# Side-chain replacements in a minibinder against a bacterial response regulatory domain

A surface that mixes charged and oily groups poses a chemical problem: a binder must cover the nonpolar parts without leaving nearby charges stripped of water and unpaired. The site on this bacterial response regulatory domain-containing protein was such a surface, with acidic loops, arginines, a tryptophan and several aliphatic side chains close together.

Target sequence: MPKKILTIDDDPYIVKYITEVLSDNGYATCSASSVEEALSVLEAERPDLVTLDMEMPDEWGPRFYRKMSMNPAFKDTPVIVISGLQGIHLAIRNAVATLQKPFDPEELLSIVNRVLESKDAARKAMDGE

Starting sequence of the 89-residue minibinder: SNEPVEVSKDFVIEFAKVLKKAQKLAKKSKHKKKPEYEHQLKKTSKIFKKILDDAEVKESGNIIVANDTFIFLQLMLNEIKDIIKDLQQ

Predicted complex (target, then binder):
């Protein structure tokens, strides 16, 4: 089954851009335009990876990231932080990867593939032990 | 750790003042990035108001927020200042 990626961003042009690049490259996709919607979609879709915009109008990214990290159902779901802010890694110290806006399709695909491969490698190491 | 931090009202006032200056400059600007900057500043304004609405406010006017929230505010303030610098070029 294809890996499923949730894109959380309130900008419909960014959502369309990301989901089209990902679906064209063999990923299943779902999206949310607000943090409230994202929590519902996380439960319904159970994605393998989340891309999270840090500048959402209904809740700021660090607070939402903490909510996901504290939820046992989602704490192991990798999150790629997307931001235009310089230094965002200082506010989100446990993020597995950050993607700086603006980015091109190759940058997006490279980070997504790397993060998913790392998750699969970590799971195999635990199972083979 | 993400311990709560007390943020001075002077920081809050500075953030609001710098944001308003950026919004005024962007509104009257002929800069090629005017639409992008106006969009960004509008989002920043909404986020700032949301953070203030959720924060504990002391009688002094200081606010209590999580440490990661204060760092985020500082990053946004830096970006607003960069926008002002670019608009004044």
């Amino acid at each position: 089954m294809p890996k499923k990626i949730l894109t959380i961003d309130d900008d419909p042009y960014i959502v369309k851009y990301i989901t089209e690049v990902l679906s064209d490259n063999g990923y299943a996709t779902c999206s949310a335009s607000s943090v409230e919607e994202a929590l519902s979609v996380l439960e319904a879709e159970r994605p393998d990876l989340v891309t999270l915009d840090m500048e959402m109008p209904d809740e700021w990214g660090p607070r939402f990231y903490r909510k996901m990290s504290m939820n046992p159902a989602f704490k192991d779901t990798p999150v790629i932080v997307i931001s235009g802010l310089q230094g965002i890694h200082l506010a989100i110290r446990n993020a597995v990867a950050t993607l700086q806006k603006p980015f091109d399709p190759e940058e997006l695909l490279s980070i997504v593939n790397r993060v998913l491969e790392s998750k699969d490698a970590a799971r195999k190491a635990m199972d083979g032990e | 750790s993400n311990e709560p931090v007390e943020v001075s009202k002077d920081f809050v006032i500075e953030f609001a003042k710098v944001l308003k200056k950026a919004q005024k400059l962007a509104k009257k600007s002929k800069h090629k990035k005017k639409p992008e900057y106006e969009h960004q500043l509008k989002k920043t304004s909404k986020i700032f108001k949301k953070i203030l609405d959720d924060a504990e406010v002391k009688e002094s006017g200081n606010i209590i927020v999580a440490n990661d929230t204060f760092i985020f505010l500082q990053l946004m303030l830096n970006e607003i200042k960069d926008i002002i610098k670019d608009l004044q070029q």

The binder met the target with its second and third helices. All structures and outcomes here were predicted by computer, not measured, and real binding may differ.

1. The first candidate carried Lys43Asn/Thr69Ile. In the starting design, Lys43 on binder helix 2 formed salt bridges with target Asp10 and Asp53, lay against target Glu55 and hydrogen-bonded to its backbone. Thr69 on binder helix 3 touched and hydrogen-bonded to target Trp60. The candidate scored far below the start, and its position on the target could not be modelled reliably. Asparagine lacks lysine's charge and isoleucine lacks threonine's hydroxyl, so either loss could have been responsible.

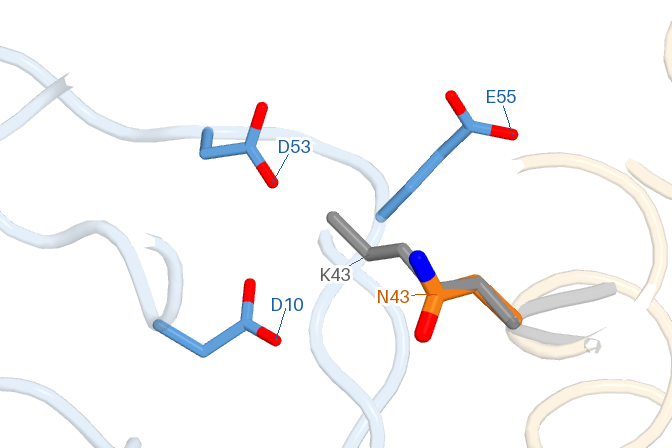
Lys43Asn is overlaid on the earlier design's pose near target Asp10, Asp53 and Glu55, with the old side chain gray, the new one orange and target residues blue. Dashes in these pictures mark polar contacts in a single prediction; the text goes by what most predictions agree on, which may be fewer bonds.

2. Lys50Leu/Glu79Ser also altered both helices. Binder Lys50 had rested on target Asp58 and Trp60, while binder Glu79 had touched target Leu85 and sat near the negatively charged target Glu55. Predicted affinity increased greatly, and this became the best design so far. Leu50 kept both partners, Ser79 only grazed Leu85, and binder Lys43 lost its salt bridge to target Asp53. Relief of charge repulsion and a more hydrophobic neighbour for the tryptophan were both plausible causes, though neither replacement was tried alone.

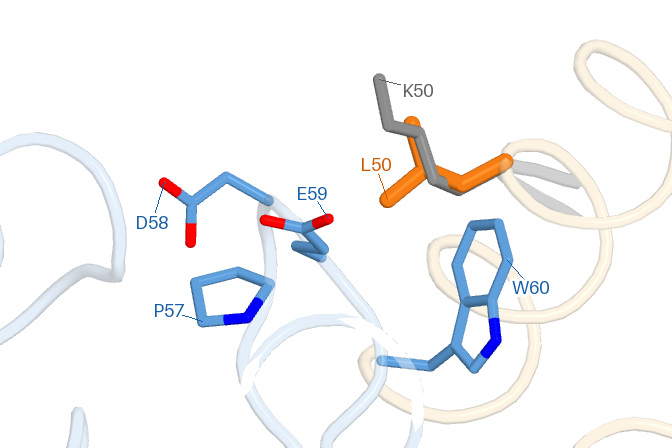
Lys50Leu is shown beside target Pro57, Asp58, Glu59 and Trp60.

3. Ile51Phe changed a helix 2 residue that lay against target Trp60. Computed binding went down sharply from that of candidate 2. Despite its greater size, the phenylalanine hardly met Trp60, suggesting that its rigid ring could not settle where the branched isoleucine had.

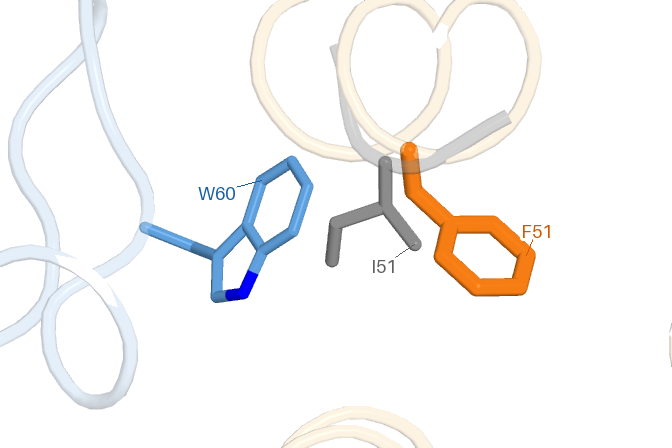
Ile51Phe is shown with target Trp60.

4. Ile51Ala shortened the same neighbour of target Trp60 to a methyl group. By the score, it was far inferior to candidate 2. Alanine still touched Trp60, but the surrounding contacts shifted. Binder Ile47, Leu50 and Phe72 picked up target Trp60, Glu59 and Glu55, respectively, while binder Asp54 lost its packing against Trp60 and binder Asp68 its packing against target Pro62 and Arg66. Isoleucine's bulk may have helped seat the helices.

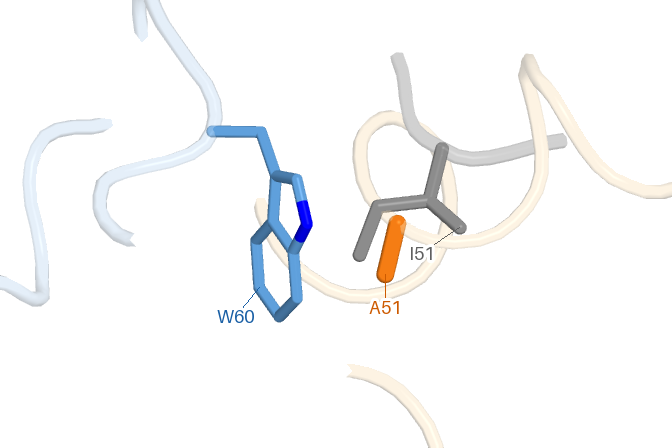
Ile51Ala appears next to target Trp60.

5. Thr44Lys replaced a helix 2 threonine that only brushed target Glu55. This candidate scored above candidate 2 and was carried forward as the best design so far. The lysine lay along Glu55 and formed a salt bridge with it, so added reach and a complementary charge probably explained the gain.

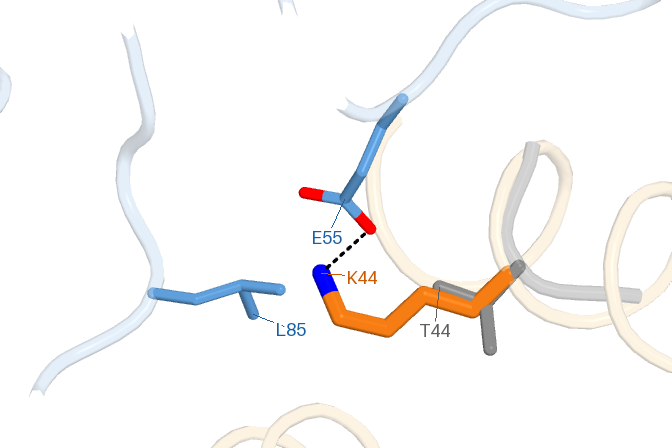
Thr44Lys is shown with target Glu55 and Leu85.

6. Leu75Asn altered helix 3 where leucine covered target Leu85, Gly87 and Ile88. Relative to candidate 5, predicted affinity decreased steeply. No dependable binding arrangement emerged. An amide gives up hydrogen bonds to water when buried, and this nonpolar patch probably offered little in return.

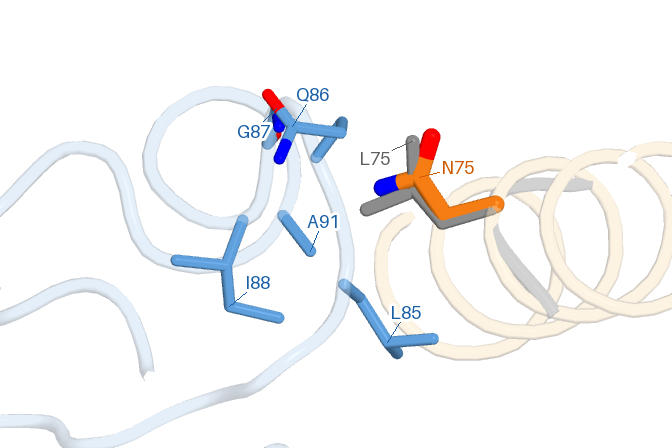
Leu75Asn is overlaid on the earlier design's pose beside target Leu85, Gln86, Gly87, Ile88 and Ala91.

7. Asn2Trp/Asp68Tyr introduced two aromatic rings. Asn2, in a binder loop, had scarcely reached target Arg66, whereas Asp68 on binder helix 3 had touched target Pro62 and formed a salt bridge with Arg66. The pair scored far below candidate 5. Binder Trp2 now leaned on Arg66, and binder Tyr68 met target Pro62, Arg63 and Arg66, but the salt bridge was gone. The extra packing may not have repaid that loss, although the two replacements could not be judged separately.

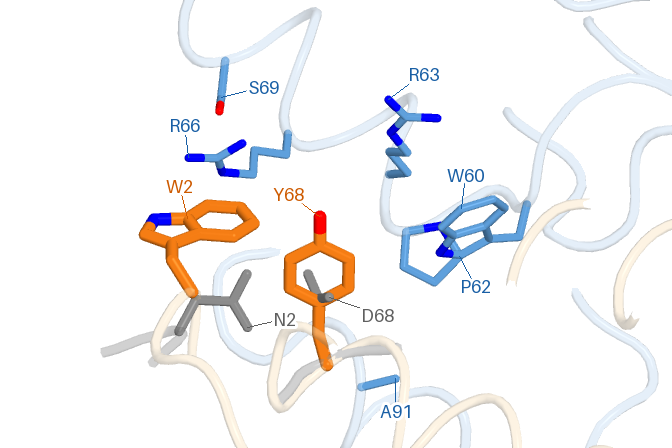
Asn2Trp/Asp68Tyr is shown among target residues including Trp60, Pro62, Arg63 and Arg66.

8. Leu50Met exchanged the leucine that rested on target Asp58 and Trp60. Computed binding was essentially unchanged, and candidate 5, with its leucine, remained the best design so far. Methionine kept those contacts and also reached target Pro57 and Glu59. The cost of ordering a more flexible chain may have offset the wider contact.

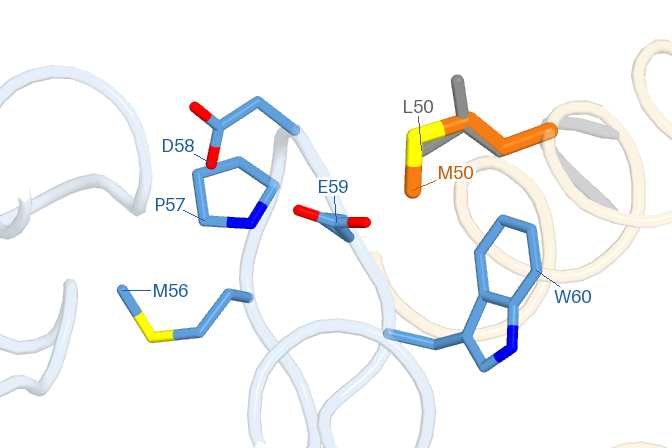
Leu50Met appears alongside the target loop from Met56 to Trp60.

9. Lys44Thr/Leu75Phe replaced the lysine paired with target Glu55 and the leucine over target Leu85, Gly87 and Ile88. The result was far inferior to candidate 5 by the score, and the binder's placement became uncertain. Threonine gave up the salt bridge, but candidate 2 had been placed on the target with that same threonine. This implicated the phenylalanine, which was perhaps too bulky for the patch.

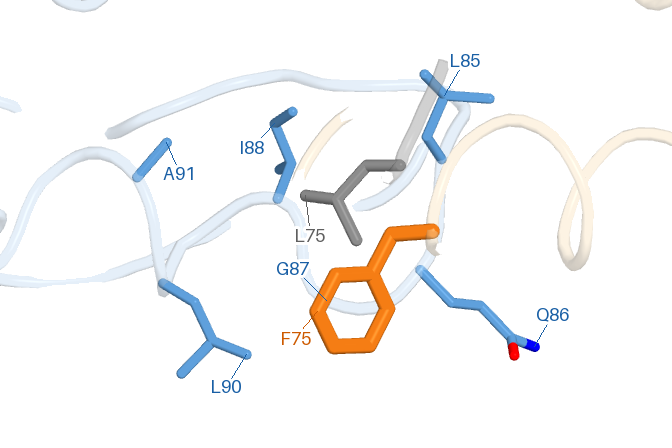
Leu75Phe is shown near target residues including Leu85, Gly87, Ile88 and Leu90.

10. Ile51Thr placed a smaller, hydroxyl-bearing side chain where isoleucine met target Trp60. Predicted affinity decreased greatly against candidate 5. Threonine still touched the ring, while binder Asp68 lost its packing against target Arg66. Both side chains branch at the beta carbon, so branching alone apparently could not substitute for nonpolar volume.

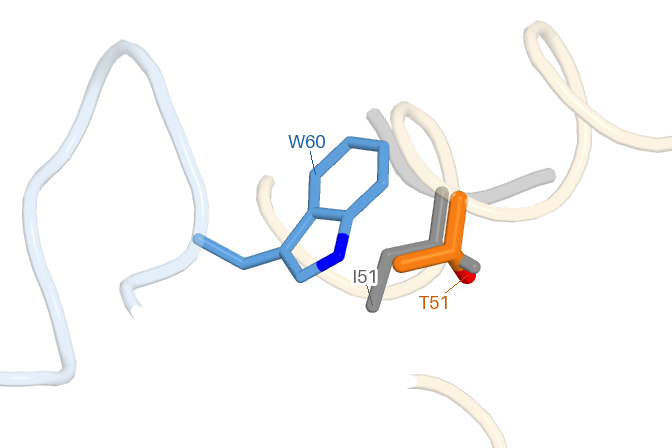
Ile51Thr is shown beside target Trp60.

11. Asp54Asn/Ile71Leu made two chemically small changes. Asp54 on binder helix 2 had touched target Trp60 and formed a salt bridge with target Arg63, and Ile71 on binder helix 3 had contacted target Leu90 and Ala91. Computed binding went down by a wide margin from candidate 5. Asn54 stayed against Trp60 but held Arg63 with only a hydrogen bond, and Leu71 kept Ala91 but lost Leu90. The missing charge, the reduced packing or both could have mattered.

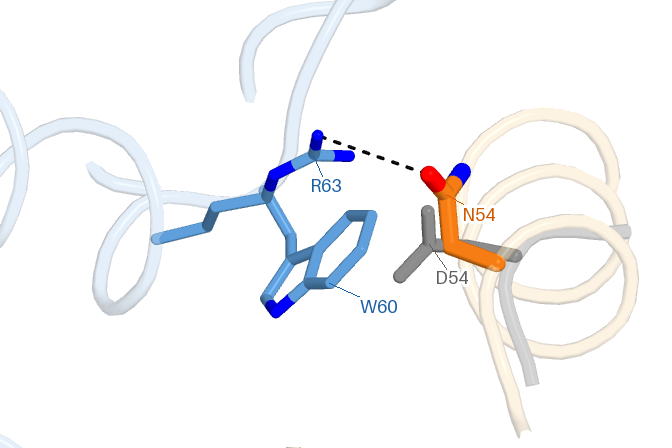
Asp54Asn appears with target Trp60 and Arg63.

12. Thr69Trp/Leu75Met changed two helix 3 residues, the hydrogen-bond partner of target Trp60 and the leucine on target Leu85, Gly87 and Ile88. It scored far below the best design so far. The modelled complex was too uncertain for its contacts to explain why. Tryptophan might have crowded a space suited to threonine, or methionine might have fitted less snugly than leucine.

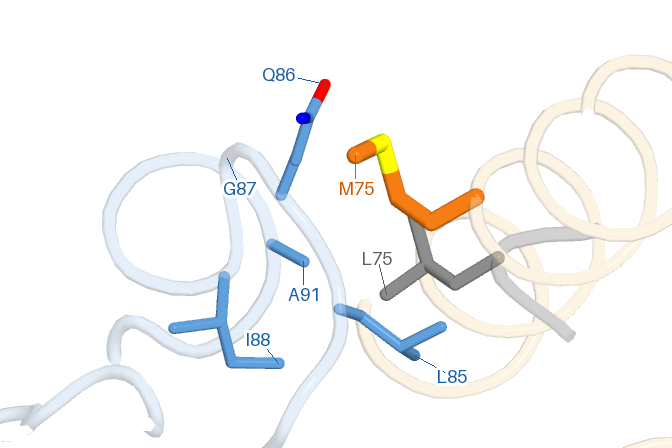
Leu75Met is shown with target Leu85, Gln86, Gly87, Ile88 and Ala91.

13. Ile51Val/Phe72Val trimmed two hydrophobic side chains. Binder Ile51 had touched target Trp60, and Phe72 on binder helix 3 had spanned target Met54, Trp60, Pro62, Leu85 and Ile88. A large decrease in predicted affinity followed, relative to candidate 5. Both valines reached only Trp60. Binder Lys46 and Ile47 gained contact with target Pro57 and Trp60, respectively, but binder Leu50 and Asp54 came off Trp60, and binder Asp68 off Pro62. Losing the ring's broad coverage was a plausible cause, though Val51 may also have contributed.

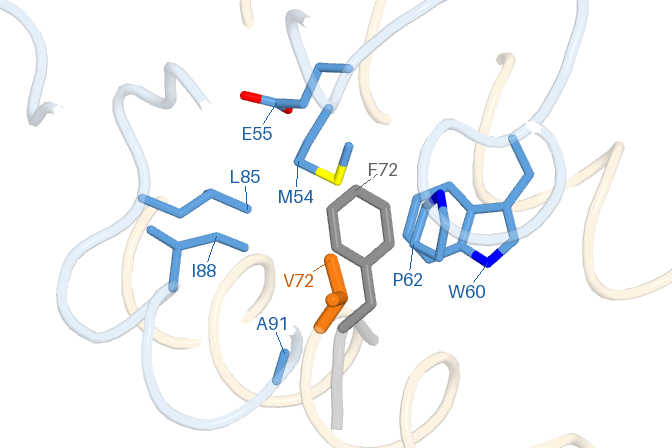
Phe72Val appears among target residues including Met54, Trp60, Pro62, Leu85 and Ile88.

14. Ile47Arg put a positive charge on helix 2 where isoleucine lay against target Glu55. By the score, this candidate was greatly inferior to candidate 5. It yielded no trustworthy bound structure. Even beside an acidic loop, arginine may have been too long or too polar for a closely packed position.

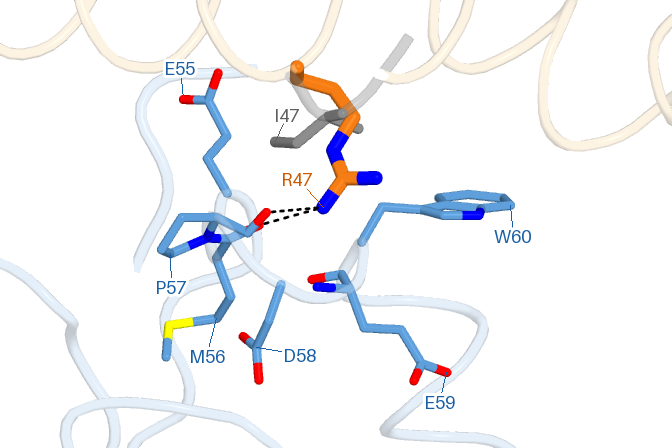
Ile47Arg is shown along the target loop from Glu55 to Trp60.

15. Asp54Leu replaced the aspartate that touched target Trp60 and paired with target Arg63. Compared with the best design so far, computed binding went down steeply. Leucine preserved the tryptophan contact but did not engage the arginine, suggesting that the salt bridge was worth more here than added hydrophobic surface.

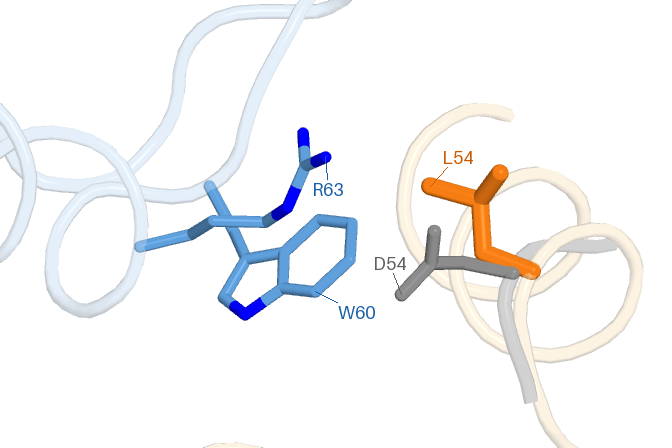
Asp54Leu is shown near target Trp60 and Arg63.

16. Lys44Tyr substituted an aromatic side chain for the lysine bridged to target Glu55. It scored below candidate 5. The tyrosine rested on target Leu85 instead, binder Lys46 gained contact with target Pro57, and binder Lys43 no longer lay against Glu55. The new packing apparently did not make up for the lost charge pair.

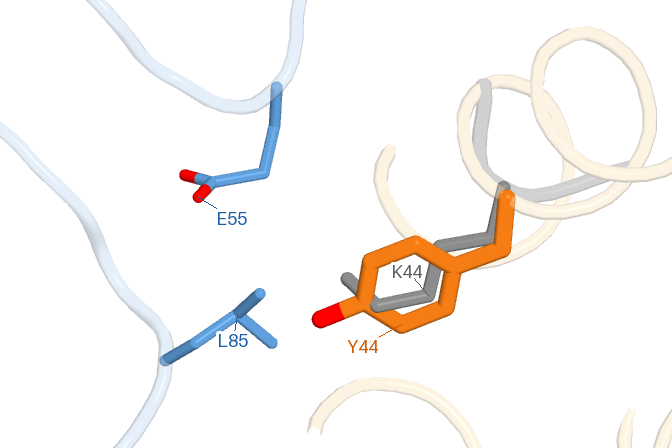
Lys44Tyr appears with target Glu55 and Leu85.

17. Ile51Lys introduced a long, charged side chain where isoleucine contacted target Trp60. Predicted affinity decreased sharply from that of candidate 5, and the binder could not be placed with confidence. Burying a positive charge there, with target Arg63 nearby, was probably unfavorable.

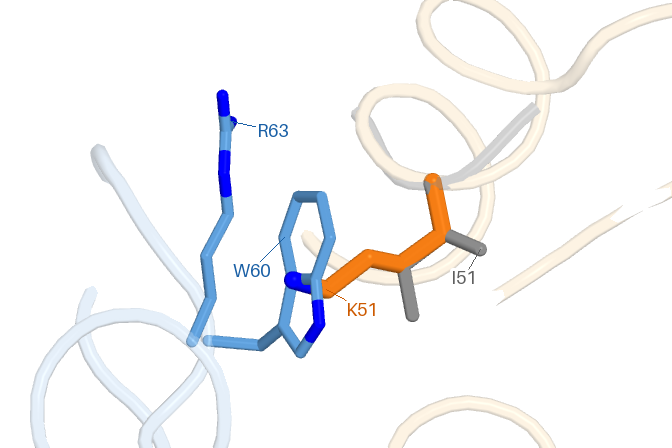
Ile51Lys is overlaid on the earlier design's pose with target Trp60 and Arg63.

Candidate 5, carrying Thr44Lys/Lys50Leu/Glu79Ser, was the best design overall. It scored far above the start, and its interface was predicted with confidence.

Final sequence: SNEPVEVSKDFVIEFAKVLKKAQKLAKKSKHKKKPEYEHQLKKKSKIFKLILDDAEVKESGNIIVANDTFIFLQLMLNSIKDIIKDLQQ

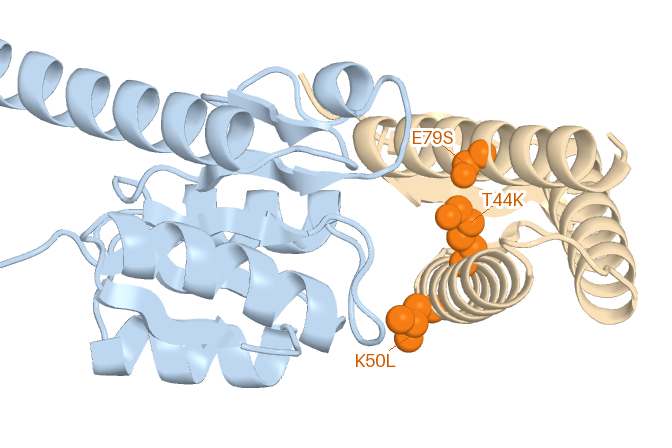
The whole final complex is shown with the target pale blue, the binder pale orange and the side chains that differ from the start as orange spheres.

The predictions favored a closely fitted hydrophobic centre. Binder Leu50, Ile51 and Phe72 gathered around target Trp60, with binder Thr69 supplying a hydrogen bond. Position 50 accepted leucine or methionine, whereas position 51 preferred isoleucine to every larger, smaller or more polar residue tried. Binder Ile71, Phe72, Leu75 and Met76 covered the nonpolar target residues between Leu85 and Ala91, and every candidate that replaced any of the first three scored far lower, though most carried a second change.

Around that centre, the predictions favored complementary charges: binder Lys43 and Lys44 facing target Asp10 and Glu55, and binder Asp54 and Asp68 facing target Arg63 and Arg66. The best design also had a small neutral residue at binder position 79 in place of an acid near target Glu55. The modelled results argued against trading salt bridges for extra packing, and against putting charged or polar side chains at binder positions 47, 51 and 75.